# Designing a minibinder for methionine–tRNA ligase

The target is methionine–tRNA ligase from the Patescibacteria group.

Target sequence: MISIDEFAKIEVKVGTVKTAERVPETEKLMRLTVDFGEESGPRQIVSGIQAYVPEPESLVGRQLCFVTNLEPRTIKGLESNGMLFAVGEGESFAFVTPDRPVPPGTAAH

Starting binder: MTEEEKLARIDEVAEQLIALQEQGEDIDDFTIFRAVTHLRQAAQAESRAEQRAAADQLYEMIGVFPGSIDARILLETIEELFPEIAAEHHHH

Folding the sequences together gives this model.
């Protein structure tokens, strides 16, 4: 069990996908740039969703949920500054999205 | 093994996957998080049915890229921590 204080430390925000492409020479990785409404501009996020996204362009303009306060990581030489928040596995895999458009950077709570 | 021992072993597996990611393996944060979540749910399950359901999620995840190093590590982890579930899976 966790406390409300522990849970409140996790930041999940809606991001609008600006670009999406397969990371060359990988079977798993997508390179996304994601707008959270930040003055520094979109974040680069590397995520293992290639198998679920046969056409990367289908992600552009979609609003998805991301954990936004993890330490940045370098994955296959690319900086990744966020982690996709999704549900399910295999045929049950699904993105988590707001049920209507919201401003980029809108927090889940 | 006790639940506490299984959870400690899962933490070691998480660190192993993170180390492989840092060494340049094709492993992202999202994959590591999902793997750890399914393993912990299996270790903390209150019934055999709950344990099997959590393990099935892990098998679904592994099955997308079954030859990868992370899939191999996770399969070995299931066999180590949940041998009865692993034995049942071999009859599929």
């Amino acid at each position: 069990m966790i406390s409300i204080d522990e849970f409140a430390k996790i930041e999940v925000k809606v991001g609008t996908v600006k670009t999406a492409e397969r990371v060359p020479e990988t079977e798993k990785l997508m390179r996304l740039t994601v707008d959270f409404g930040e003055e520094s501009g979109p974040r680069q996020i590397v995520s293992g969703i290639q198998a679920y996204v046969p056409e990367p362009e289908s992600l552009v303009g979609r609003q998805l949920c991301f954990v936004t306060n993890l330490e940045p990581r370098t994955i296959k030489g690319l900086e990744s500054n966020g982690m996709l928040f999704a549900v399910g596995e295999g045929e049950s895999f699904a993105f988590v999205t707001p049920d209507r458009p919201v401003p980029p950077g809108t927090a889940a709570h | 093994m006790t639940e506490e021992e299984k959870l400690a072993r899962i933490d070691e597996v998480a660190e192993q996957l993170i180390a492989l990611q840092e060494q340049g393996e094709d492993i992202d944060d999202f994959t590591i998080f999902r793997a750890v979540t399914h393993l912990r749910q299996a270790a903390q399950a209150e019934s055999r049915a709950e344990q099997r359901a959590a393990a099935d999620q892990l098998y679904e995840m592994i099955g997308v890229f079954p030859g990868s190093i992370d899939a191999r590590i996770l399969l070995e982890t299931i066999e180590e921590l949940f041998p009865e579930i692993a034995a049942e899976h071999h009859h599929h």

Every structure here is a computed model, and every binding outcome is predicted from such models rather than measured.

## Round 1: D26L and Q57V

What happens when the binder takes on D26L and Q57V?

Affinity is expected to stay about the same, so the starting design remains the current lead. The binder's D26 rests against target T26, K28 and L29, with a backbone hydrogen bond to K28, whereas L26 touches only target K76. V57 keeps glutamine's contact with target E89. Gains elsewhere, including a salt bridge from binder D29 to target R73, may offset the losses.

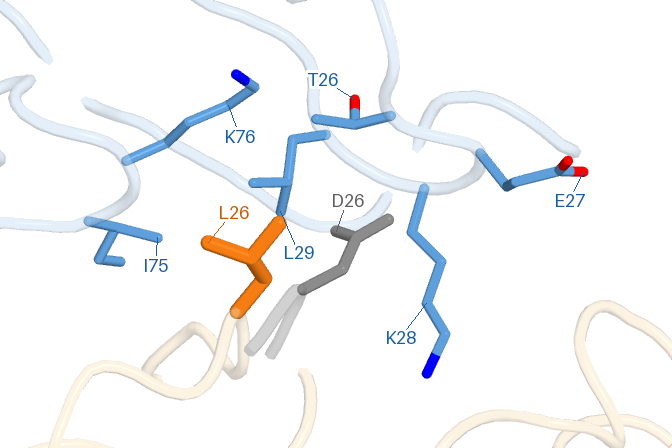
D26L near target T26, K28, L29 and K76, with the old side chain gray, the new one orange and target residues blue. The close-ups each come from a single predicted structure, whose polar contacts are dashed; the description keeps to bonds found in a majority of the models.

## Round 2: F65R and D70W

How does the binder fare with F65R and D70W?

The pair is expected to reduce affinity sharply and is dropped. In the current lead, F65 lies against target E27, K28 and A51, while D70 forms a salt bridge with target K28. The variant cannot be placed reliably, but removing an acid and adding a positive charge near that lysine is plausibly unfavorable.

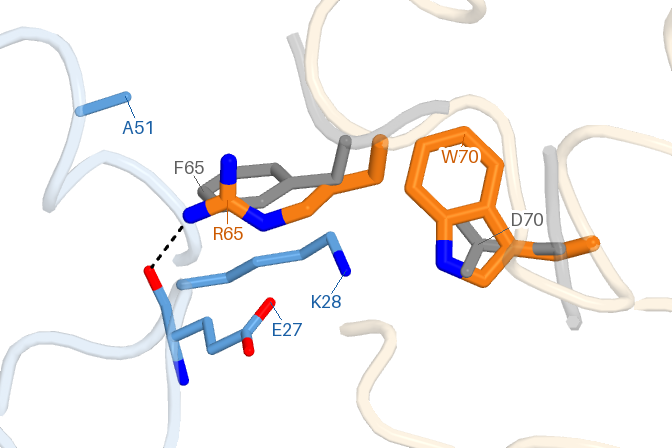
F65R and D70W with target E27, K28 and A51.

## Round 3: D29F and F65L

What do D29F and F65L do together?

They are expected to reduce affinity, and neither is kept. Binder F29 retains aspartate's contacts with target R73 and M83 and adds L70, while binder L65 loses target A51. Extra hydrophobic contact may be a poor trade for a negative charge beside arginine, though either replacement could be responsible.

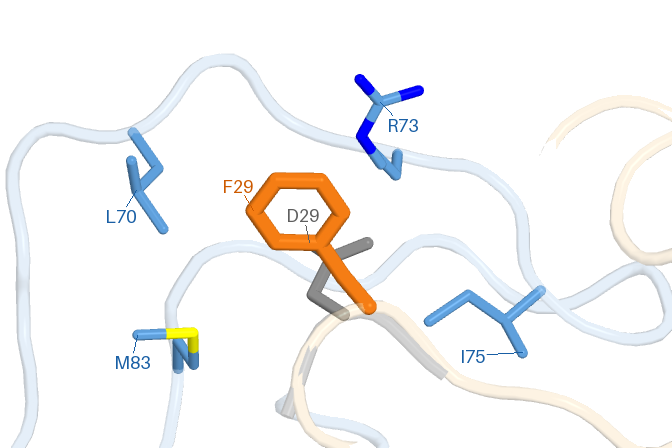
D29F among target L70, R73, I75 and M83.

## Round 4: D26N and D70F

What follows from neutralizing two binder acids with D26N and D70F?

Reduced affinity is expected, so the current lead stands. N26 leaves target T26, K28 and L29 for K76, and F70 has no lasting contact to replace the salt bridge with target K28. A similar shift at binder position 26 is tolerated in round 1, making the lost bridge the likelier cause.

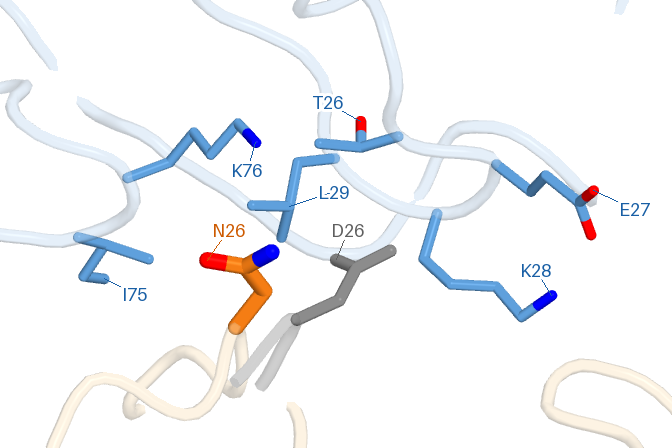
D26N beside target T26, K28, L29 and K76.

## Round 5: D28H and F65W

Where do D28H and F65W take the design?

These replacements are expected to reduce affinity greatly and are discarded. Binder D28 nestles against target L29 and S47 and hydrogen-bonds to the backbone of G48. A ring may fit poorly there, or tryptophan may crowd target E27 and K28, but the variant's model is too uncertain to tell.

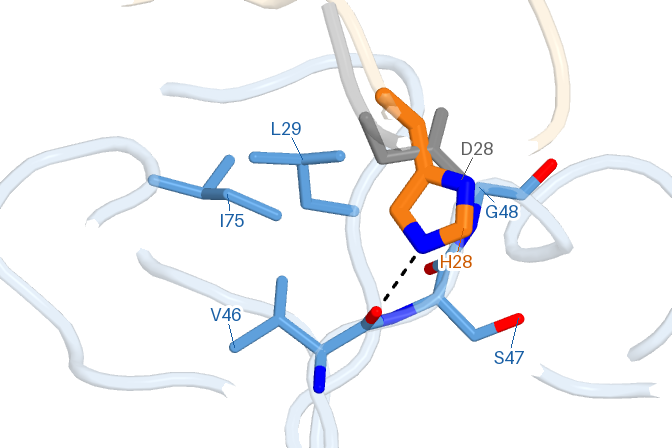
D28H with target L29, S47, G48 and I75.

## Round 6: D28T and E60H

How does the binder respond to D28T and E60H?

The expected effect is reduced affinity, and the current lead is retained. No dependable binding arrangement emerges. Threonine may fail to reproduce D28's hydrogen bond to target G48, although replacing binder E60, which touches target E89, could also matter.

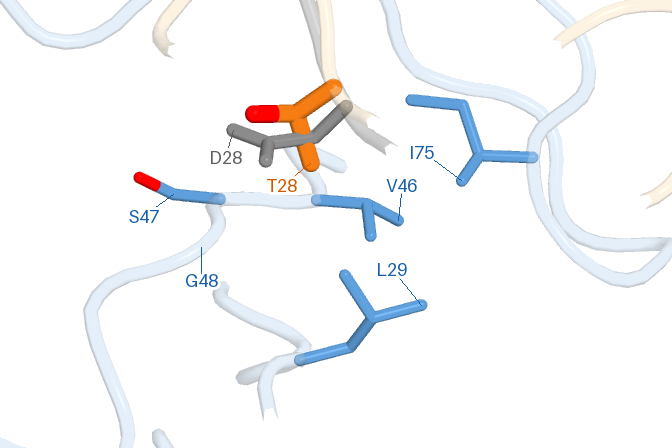
D28T next to target L29, S47, G48 and I75.

## Round 7: D26E and E50Q

What comes of D26E and E50Q?

Together they are expected to enhance affinity, and this design becomes the current lead. Binder E26 keeps the contacts with target T26, K28 and L29 and also reaches K76. Its own backbone bond disappears, but its side chain hydrogen-bonds to the backbone of target E27 and K28. The longer reach is a plausible explanation, since binder position 50 makes no stable contact before or after.

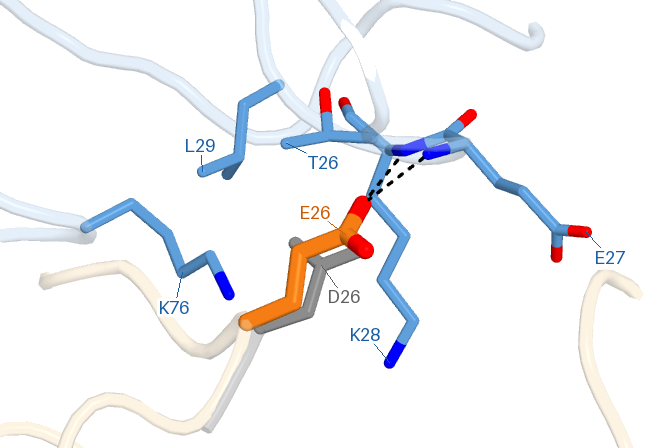
D26E alongside target T26, E27, K28, L29 and K76.

## Round 8: I18F and F65H

Which way do I18F and F65H move the prediction?

Enhanced affinity is expected, and both join the current lead. Binder I18 only grazes target R73, whereas F18 lies against it, and binder Q21 gains a hydrogen bond to the same arginine. H65 preserves contact with target E27 and K28. Aromatic rings often pair well with arginine, which may contribute, but neither replacement is tested alone.

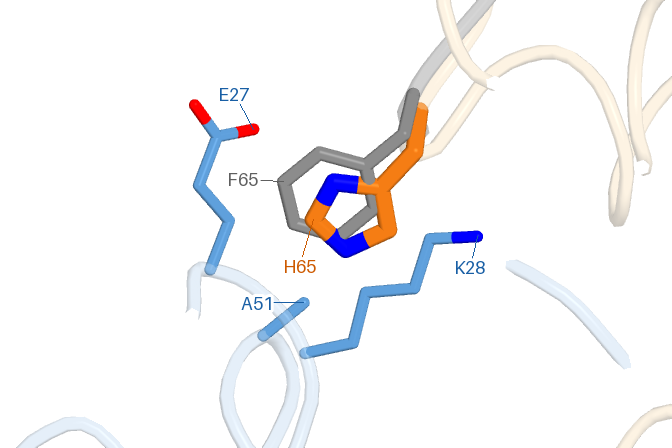
F65H near target E27, K28 and A51.

## Round 9: R34Q and H65D

What is the effect of R34Q with H65D?

This combination is expected to reduce affinity and is set aside. Binder Q34 still hydrogen-bonds to target E89 but cannot form arginine's salt bridge. Binder D65 loses target E27, and binder S68 loses its hydrogen bond to target K28. Weaker charge pairing and repulsion from target E27 are both possible causes.

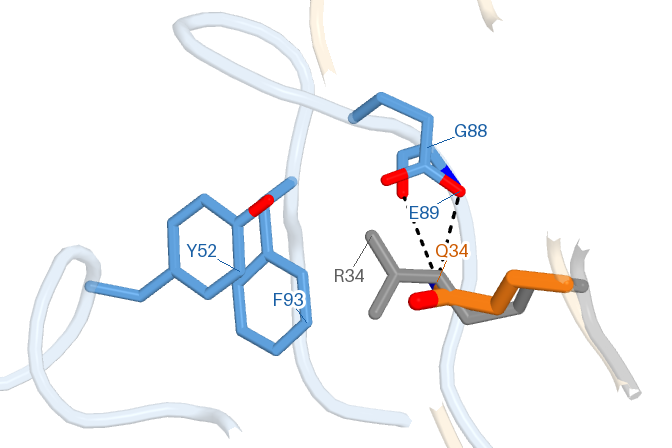
R34Q with target Y52, G88, E89 and F93.

## Round 10: F18H and R34K

How do F18H and R34K compare with the current lead?

They are expected to reduce affinity, so F18 and R34 stay. Binder K34 keeps the salt bridge to target E89 and adds a hydrogen bond to Y52. However, H18 scarcely reaches target R73, and binder Q21 loses its bond there. Preserving the charge pair is apparently not enough, perhaps because the hold on target R73 loosens.

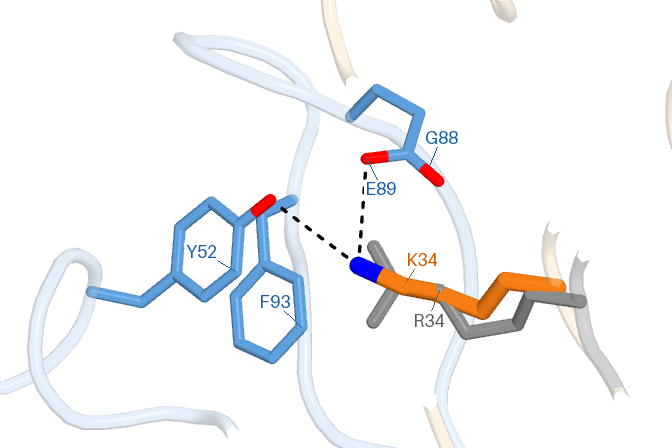
R34K beside target Y52, G88, E89 and F93.

## Round 11: Q57K and D70Y

What if the binder carries Q57K and D70Y?

A reduction in affinity is expected, and the pair is not adopted. K57 touches target E89 as glutamine does, without forming a salt bridge. Y70 leans on target K28, but both D70's salt bridge and binder S68's hydrogen bond to it vanish. As in round 4, this suggests that the lysine prefers an acidic partner here.

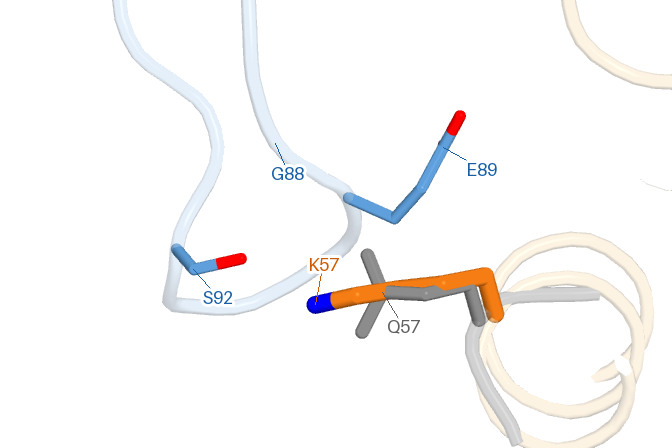
Q57K near target G88, E89 and S92.

## Round 12: Q21I and G67D

What results from Q21I and G67D?

The two are expected to enhance affinity and pass into the current lead. Binder I21 gives up glutamine's hydrogen bond to target R73 but stays against I75, a natural match for a hydrophobic side chain. Binder E26 regains its backbone bond to target K28. D67, like the glycine before it, has no persistent target contact, so any contribution from it is probably indirect.

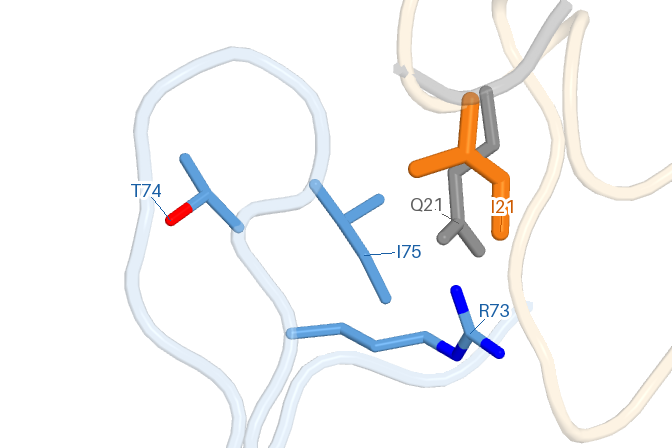
Q21I with target R73, T74 and I75.

## Round 13: R34F and E60K

How do R34F and E60K affect the design?

They are expected to reduce affinity severely, leaving the current lead in place. Binder R34 now hydrogen-bonds to the backbone of target A86 and G88, pairs with E89 and touches F93. F34 merely rests against target E89, as binder position 60 does before and after. Binder H38 also loses its hydrogen bond to that glutamate, so the loss of this polar network is a likely explanation.

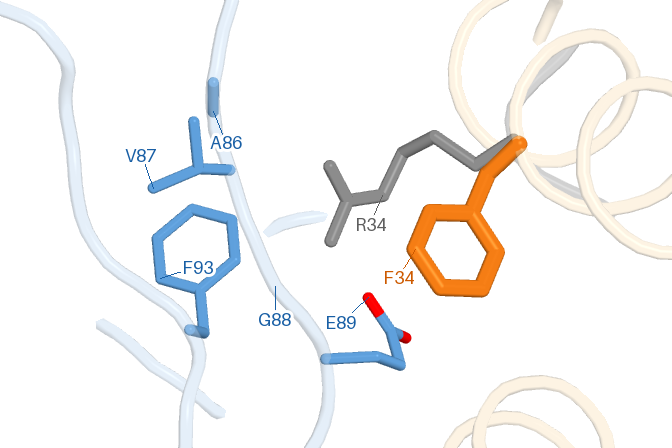
R34F among target A86, G88, E89 and F93.

## Round 14: G24Q and D28L

What does pairing G24Q with D28L bring?

A large reduction in affinity is expected, and neither is carried forward. In the current lead, G24 bonds through its backbone to target K76, and D28 bonds to the backbone of target G48. The variant's placement is uncertain, but leucine's side chain cannot hydrogen-bond, and losing glycine may strain the binder loop.

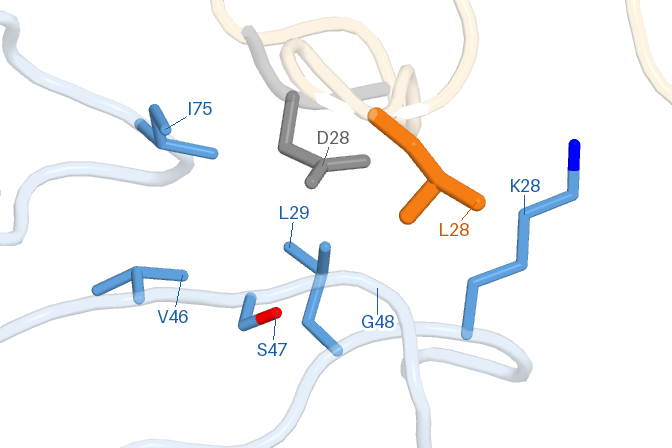
D28L beside target L29, S47, G48 and I75.

## Round 15: M61L and H65S

Where do M61L and H65S leave the binder?

Little change in affinity is expected, so the current lead keeps M61 and H65. L61 maintains the contact with target E89. S65 touches target K28 but no longer E27, and binder S68 loses its hydrogen bond to that lysine. Those lost contacts appear dispensable in this setting.

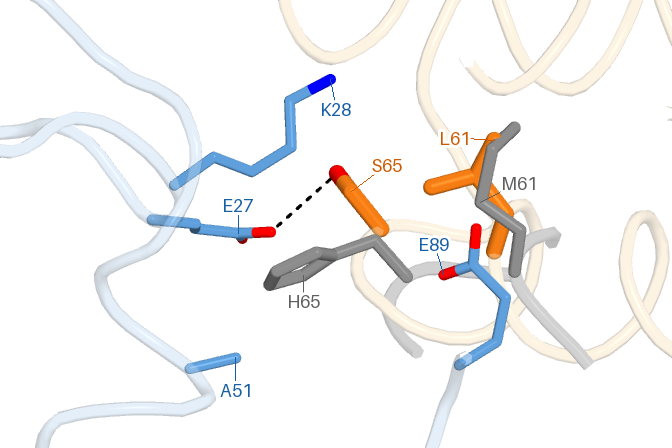
H65S and M61L with target E27, K28, A51 and E89.

## Round 16: F30M and V64L

What is predicted for F30M and V64L?

Affinity is expected to hold roughly level, and the current lead is unchanged. Binder M30 keeps target I49, M83 and L84 but loses A86 and F93. Binder L64 settles against target Y52, which valine only brushes. The effects may cancel, or both may be small.

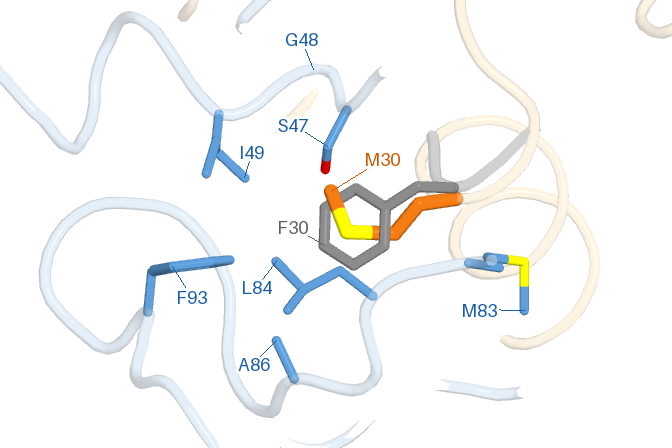
F30M among target I49, M83, L84, A86 and F93.

## The resulting design

The best design carries I18F, Q21I, D26E, E50Q, F65H and G67D, which together are expected to enhance affinity greatly over the start.

Final binder: MTEEEKLARIDEVAEQLFALIEQGEEIDDFTIFRAVTHLRQAAQAESRAQQRAAADQLYEMIGVHPDSIDARILLETIEELFPEIAAEHHHH

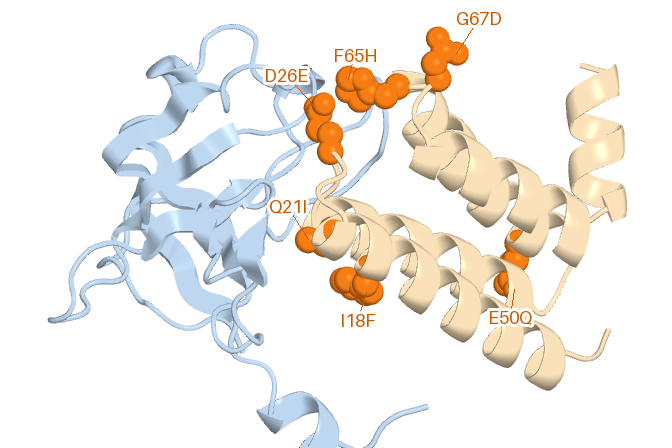
The whole final complex, with the target pale blue, the binder pale orange and side chains that differ from the start as orange spheres.

## What this target wants from a binder

The predictions favor well-placed charged side chains on the binder: E26 for the backbone of target E27 and K28, D28 for the backbone of target G48, D70 for the charge of target K28, and R34 for target E89 and the nearby backbone.

They also favor nonpolar contacts, with binder F18 against target R73, binder I21 against target I75, and a large hydrophobic residue at binder position 30 against target I49, M83 and L84. Histidine suits binder position 65, and serine appears tolerated there.

The predictions argue against replacing binder D28 or R34, or exchanging binder D70 for an aromatic ring. Because the replacements come in pairs, these preferences are inferences, firmest where different replacements at one position point the same way.